# Substitutions in a nanobody directed at the molybdopterin synthase sulfur carrier subunit

The surface covered by the binder lay mainly on the β-strands of the molybdopterin synthase sulfur carrier subunit from Pseudomonadota, together with an adjoining loop. It presented aromatic and aliphatic side chains alongside several polar ones. The binder was a nanobody (VHH) of 116 residues.

Target sequence: MTSKVKILYFASLREAVGCAGEELDLPAGVGTVGALRSHLAARGEGWQALAAGRNVRAALNQKMAGADASLDAGDEVAFFPPVTGG

Starting nanobody: QLQLVESGGGLVQAGGSMRLSCAASGSISYAEMGWHRQAPGKQRELVAAIFLGGVTYDDSVKGRFTISRDNTKNTVYLQMNSLKVEDTAVYYCARRDISDYSYLYWGQGTQVTVSS

All structures and outcomes were obtained by computation, and none was measured experimentally. Residues are numbered sequentially along each chain, without an antibody numbering scheme, and every substitution was made in the binder.

All three complementarity-determining regions (CDRs) met the target in the starting model. Y30 of CDR1 lay across the strands, L52 of CDR2 ran beside the target's Q62–M64 loop, and I98 of CDR3 rested against target F10 and F80. Framework residue N71 formed a hydrogen bond to target Q62. This sequence served as the first working design, the best so far, from which the next design was made and against which it was judged.

## G54E and I98L

The first design replaced G54 in CDR2, which had no persistent target contact, and I98, which touched target F10 and F80. Owing to the two substitutions, the complex was predicted to strengthen, and both were carried forward.

L98 kept the same aromatic partners, while E54 and binder F51 gained contact with target M64. Better coverage of that methionine or a better fit of leucine against the rings could have contributed, but the effects were not separated.

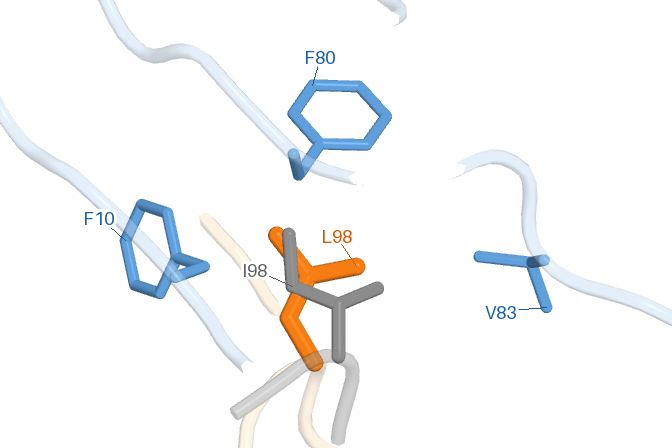
I98L beside target F10, F80 and V83, with the old side chain in gray, the new one in orange and target residues in blue. Only one of the repeated predictions is pictured each time, with dashes for its possible hydrogen bonds; the discussion ignores those that don't recur across predictions.

## Y30D and L52H

Binder Y30 contacted target L8, F10, Q62, E76 and A78, with a hydrogen bond to E76. Binder L52 contacted target A59, Q62, K63, M64 and F80, and its backbone was hydrogen-bonded to that of M64. For predicted binding, Y30D with L52H was severely detrimental, and the working design was retained.

No reliable binding arrangement emerged. Both substitutions put more polar groups against largely nonpolar surface, where shedding water was probably costly.

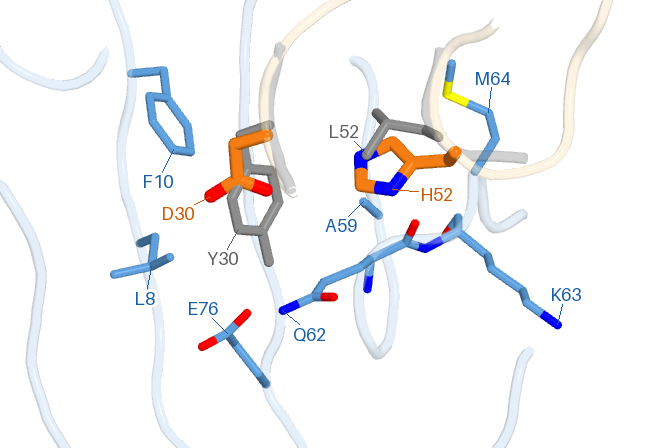
Y30D and L52H overlaid on the earlier design's pose, near target L8, F10, Q62, M64 and E76.

## S29M and Y101S

S29 in CDR1 touched and hydrogen-bonded to target Q62, and Y101 in CDR3 lay against target V83. With S29M and Y101S, computed binding was greatly weakened relative to the working design, and neither was kept.

The binder could not be placed with confidence. Losing the hydroxyl at position 29, adding bulk there or removing the ring at position 101 might each have mattered.

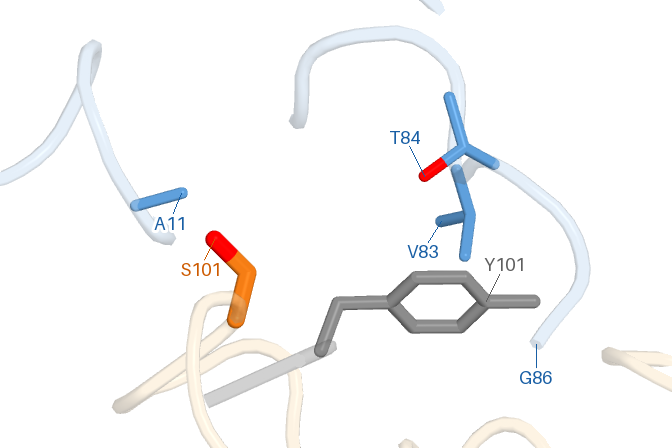
Y101S with target A11, V83, T84 and G86.

## S99D

S99 in CDR3 only grazed target F10, A11 and R14. In silico, its replacement by aspartate raised affinity for the target, and S99D entered the working design.

D99 formed a salt bridge with R14, on a target helix, and a hydrogen bond to the backbone of target A11. A carboxylate can both pair with arginine and accept a bond from a backbone amide, which probably turned a marginal contact into a useful one.

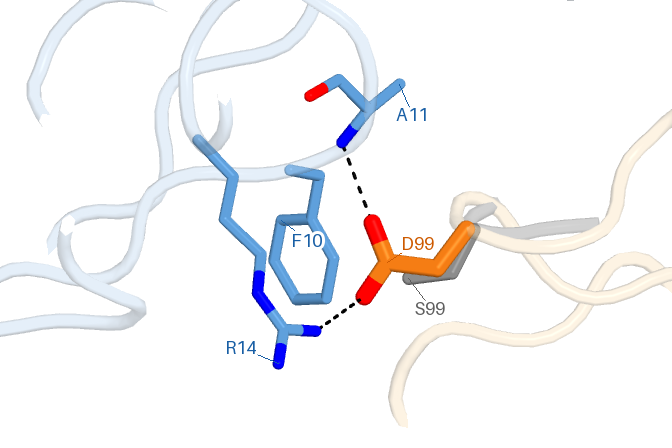
S99D with target F10, A11 and R14.

## F51L and Y103Q

By this stage F51 in CDR2 touched target M64, F80 and V83, whereas Y103 in CDR3 had no stable partner on the target. With F51L and Y103Q made, the binder was predicted to bind better, and both were adopted.

L51 touched only M64, and Q103 remained out of steady contact. The contacts, which had diminished, did not explain the gain.

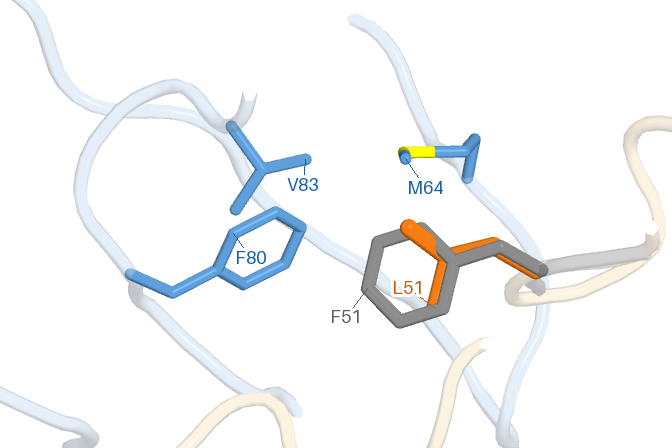
F51L with target M64, F80 and V83.

## L52D and L98I

This design put aspartate in place of L52, beside the target's Q62–M64 loop, and restored isoleucine at position 98, against target F10 and F80. Owing to this pair, the modelled complex weakened sharply, and the pair was discarded.

No dependable pose was found. Isoleucine had been compatible with the starting pose, so a charge near target A59 and F80 was a plausible cause, although L52D was not tested alone.

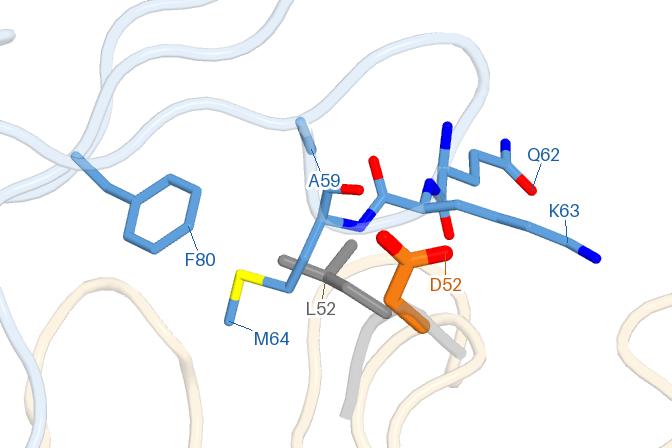
L52D overlaid on the earlier design's pose, among target A59, Q62, K63, M64 and F80.

## L52F

Here only L52 was changed, within its site formed by target A59, Q62, K63, M64 and F80. For binding to the target, L52F was predicted to be highly detrimental, and leucine stayed.

F52 reached the same residues but lost the backbone hydrogen bond to target M64, and binder Y30 lost its packing against target E76 and A78. New contacts from binder E32 to target V83 and from binder H36 to target G86 did not compensate. The larger ring probably shifted the binder, suggesting that hydrophobicity alone was insufficient here.

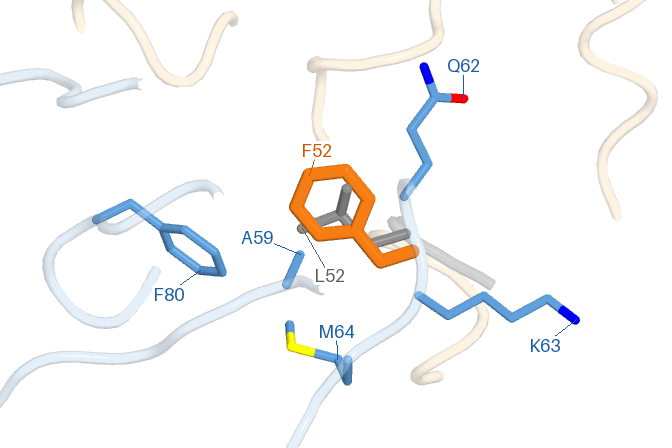
L52F with target A59, Q62, K63, M64 and F80.

## A31S and Y101P

A31 in CDR1 made no lasting target contact, while binder Y101 touched target V83 and by now also hydrogen-bonded to the backbone of T84. With A31S and Y101P, predicted binding was essentially unchanged relative to the working design, which was retained.

S31 likewise found no steady partner. P101 touched target A11, and binder L98 gained contact with V83, perhaps offsetting the loss of the tyrosine.

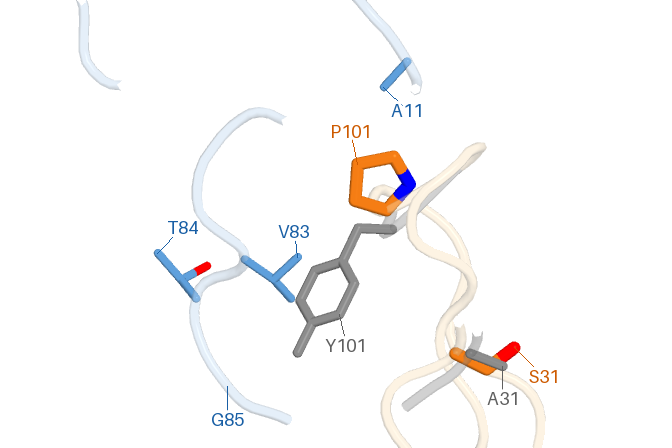
Y101P and A31S with target A11, V83, T84 and G85.

## L51Y and E54R

Binder L51 and E54 both rested on target M64. In silico, replacing them with tyrosine and arginine lowered affinity substantially, and neither substitution was kept.

Y51 contacted target V83 instead of M64, while R54 stayed on the methionine. Reduced coverage of M64 or repulsion between R54 and nearby target R57 might have been responsible.

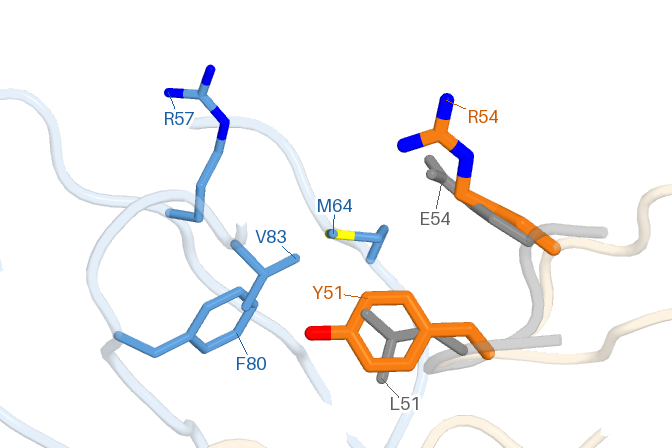
L51Y and E54R with target R57, M64, F80 and V83.

## L98W

Binder L98 sat against the rings of target F10 and F80. With tryptophan in its place, the binder was expected to bind far worse, so leucine was retained.

The model gave no trustworthy placement. Because both leucine and isoleucine had been accommodated, the indole was probably too bulky for the site.

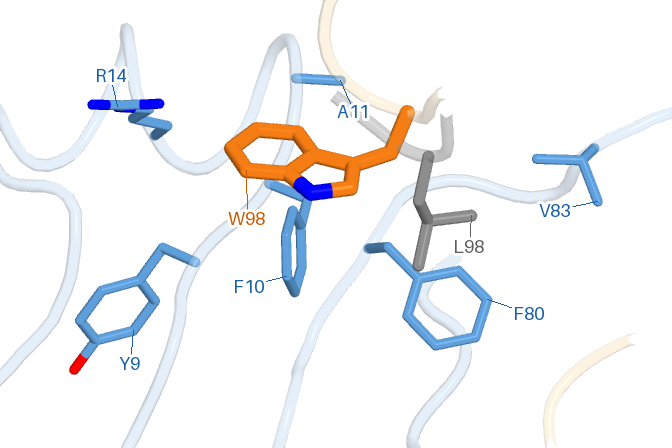
L98W overlaid on the earlier design's pose, near target F10, A11, R14, F80 and V83.

## Y101P

Y101P was next made alone, removing the tyrosine that met target V83 and the T84 backbone. The complex was predicted to stay about as stable as before, and the substitution was not adopted.

Again P101 touched target A11 and binder L98 reached target V83. The tyrosine and its hydrogen bond thus appeared replaceable, at least when other contacts formed. The matching outcomes also implied that A31S had done little.

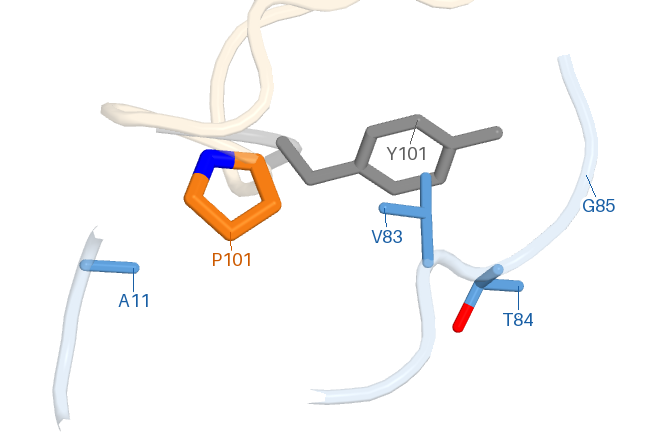
Y101P with target A11, V83, T84 and G85.

## Y30L

Binder Y30 spanned target L8, F10, Q62 and A78 and hydrogen-bonded to E76. For computed binding, Y30L was strongly detrimental, and it was set aside.

The complex had no well-defined arrangement. Leucine preserved nonpolar character but lacked the reach, flat ring and hydroxyl of tyrosine, some combination of which this site seemed to need.

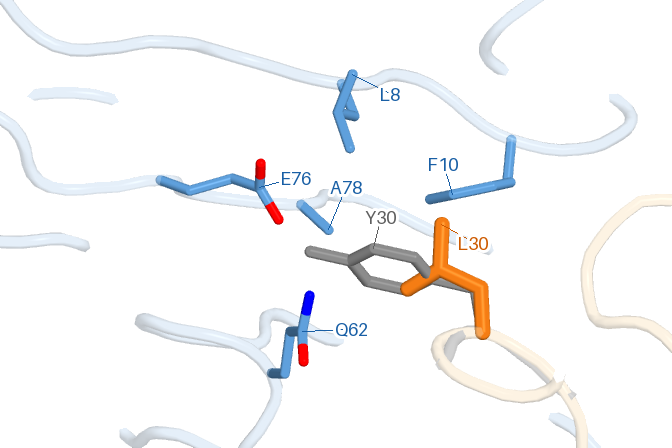
Y30L overlaid on the earlier design's pose, near target L8, F10, Q62, E76 and A78.

## E54V

Binder E54 leaned against target M64. With E54V, modelled binding was roughly level with that of the working design, which kept its glutamate.

V54 also contacted M64. The negative charge therefore seemed dispensable, with the carbon atoms of either side chain probably supplying the contact.

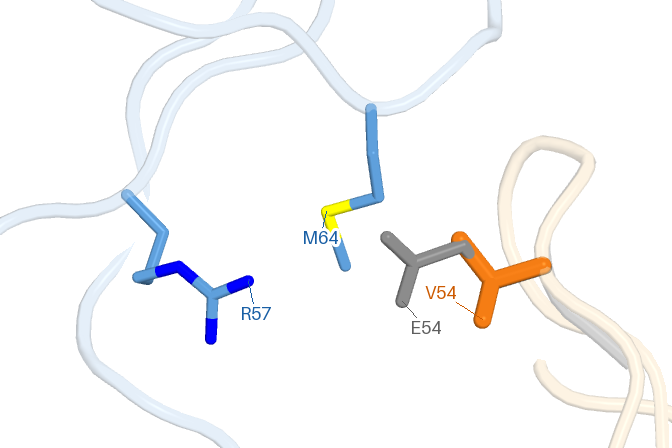
E54V with target R57 and M64.

## Y30R

Arginine replaced Y30, whose ring lay on the target strands and whose hydrogen bond went to target E76. In silico, Y30R lowered affinity by a wide margin, and tyrosine remained.

No convincing pose resulted. Although arginine could in principle pair with E76, its charged, flexible side chain was probably a poor match for target L8, F10 and A78.

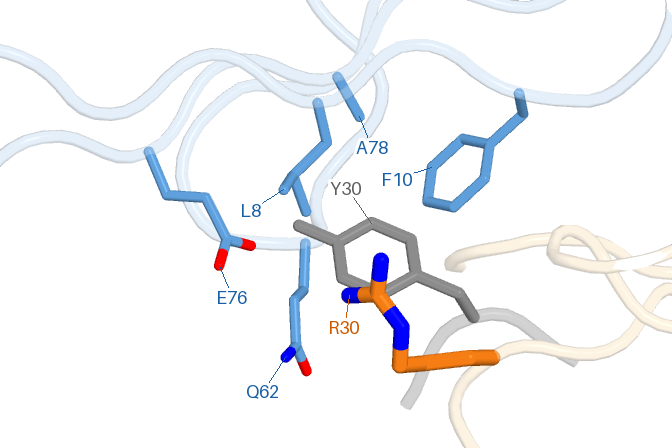
Y30R with target L8, F10, Q62, E76 and A78.

## L98R and Y101F

In CDR3, L98 contacted target F10 and F80, and Y101 contacted target V83 and the T84 backbone. With L98R and Y101F made, the binder was predicted to bind much worse, and both were dropped.

Its position on the target became uncertain. Since proline had shown that the hydroxyl at position 101 could be spared, a charge against the two target phenylalanines was the likelier problem, though neither substitution was isolated.

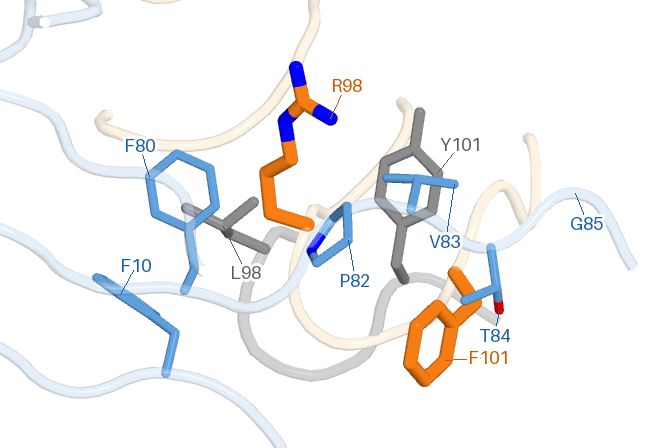
L98R and Y101F with target F10, F80, V83 and T84.

## E54A and Y101T

This design shortened E54, which touched target M64, and Y101, which engaged target V83 and T84. Owing to E54A and Y101T, the complex was predicted to weaken, and the working design stood.

A54 scarcely reached M64, and T101 kept the V83 contact without the hydrogen bond to T84. Unlike with valine at position 54 or proline at position 101, contact was lost without replacement, which might account for the decline.

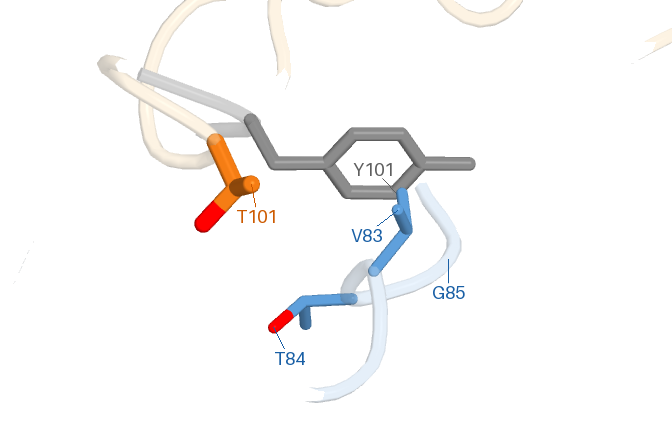
Y101T with target V83, T84 and G85.

## L52V and E54Y

In CDR2, L52 lay along the target's Q62–M64 loop and against A59 and F80, while E54 touched M64. With L52V and E54Y, predicted binding was far weaker than that of the working design, and the pair was rejected.

V52 lost target Q62 and the backbone hydrogen bond to M64. Y54 contacted target R57, M64 and F80 and hydrogen-bonded to the backbones of A58 and A65, while binder E32 engaged target V83, T84 and G85. However, binder L51 left M64, and binder D99 lost its bonds to target A11 and R14. The binder appeared to have shifted, acquiring contacts at the expense of more valuable ones.

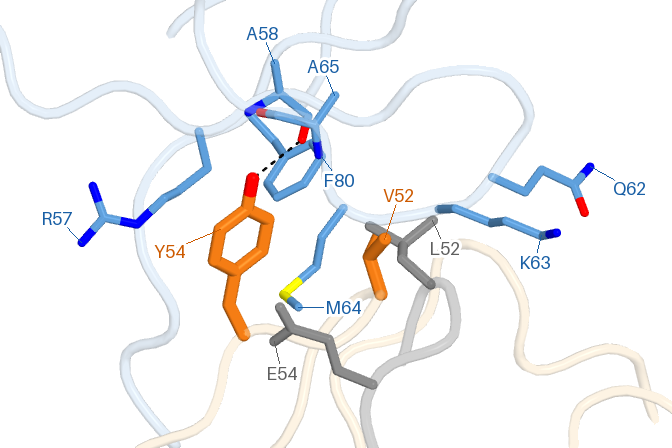
L52V and E54Y with target R57, A58, Q62, M64, A65 and F80.

## G54E, I98L, S99D, F51L and Y103Q combined

The best design overall carried these five substitutions. It was predicted to bind far better than the starting nanobody, although its interface was modelled with only moderate confidence.

Final nanobody: QLQLVESGGGLVQAGGSMRLSCAASGSISYAEMGWHRQAPGKQRELVAAILLGEVTYDDSVKGRFTISRDNTKNTVYLQMNSLKVEDTAVYYCARRDLDDYSQLYWGQGTQVTVSS

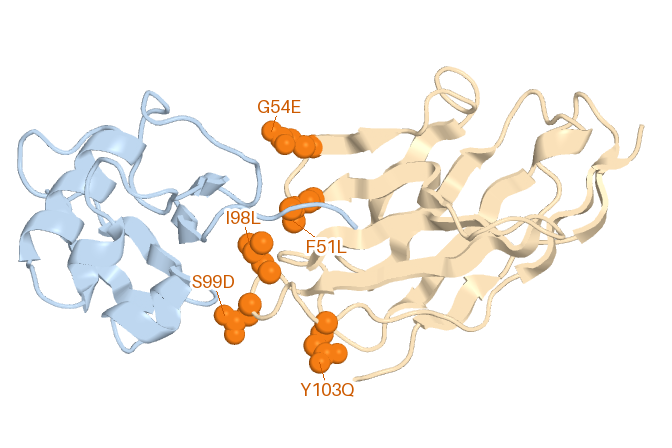
The whole final complex, with the target in pale blue, the binder in pale orange and side chains that differ from the start as orange spheres.

The predictions favored an interface carried by binder positions 30, 52, 98 and 99. Position 30 called for tyrosine, covering target L8, F10 and A78 and hydrogen-bonding to E76. Position 52 called for leucine, which fitted beside the target's Q62–M64 loop while preserving the backbone hydrogen bond. A medium-sized aliphatic residue at position 98 suited target F10 and F80, and aspartate at position 99 suited target R14 and the A11 backbone.

Around this core, leucine at position 51 and either glutamate or valine at position 54 covered target M64, and position 101 accepted tyrosine or proline. The predictions disfavored designs with charged residues at positions 30, 52 or 98, aromatic rings at 52 or 98, or leucine in place of Y30. They also disfavored new contacts that came at the cost of the backbone bond to target M64 or the salt bridge to target R14.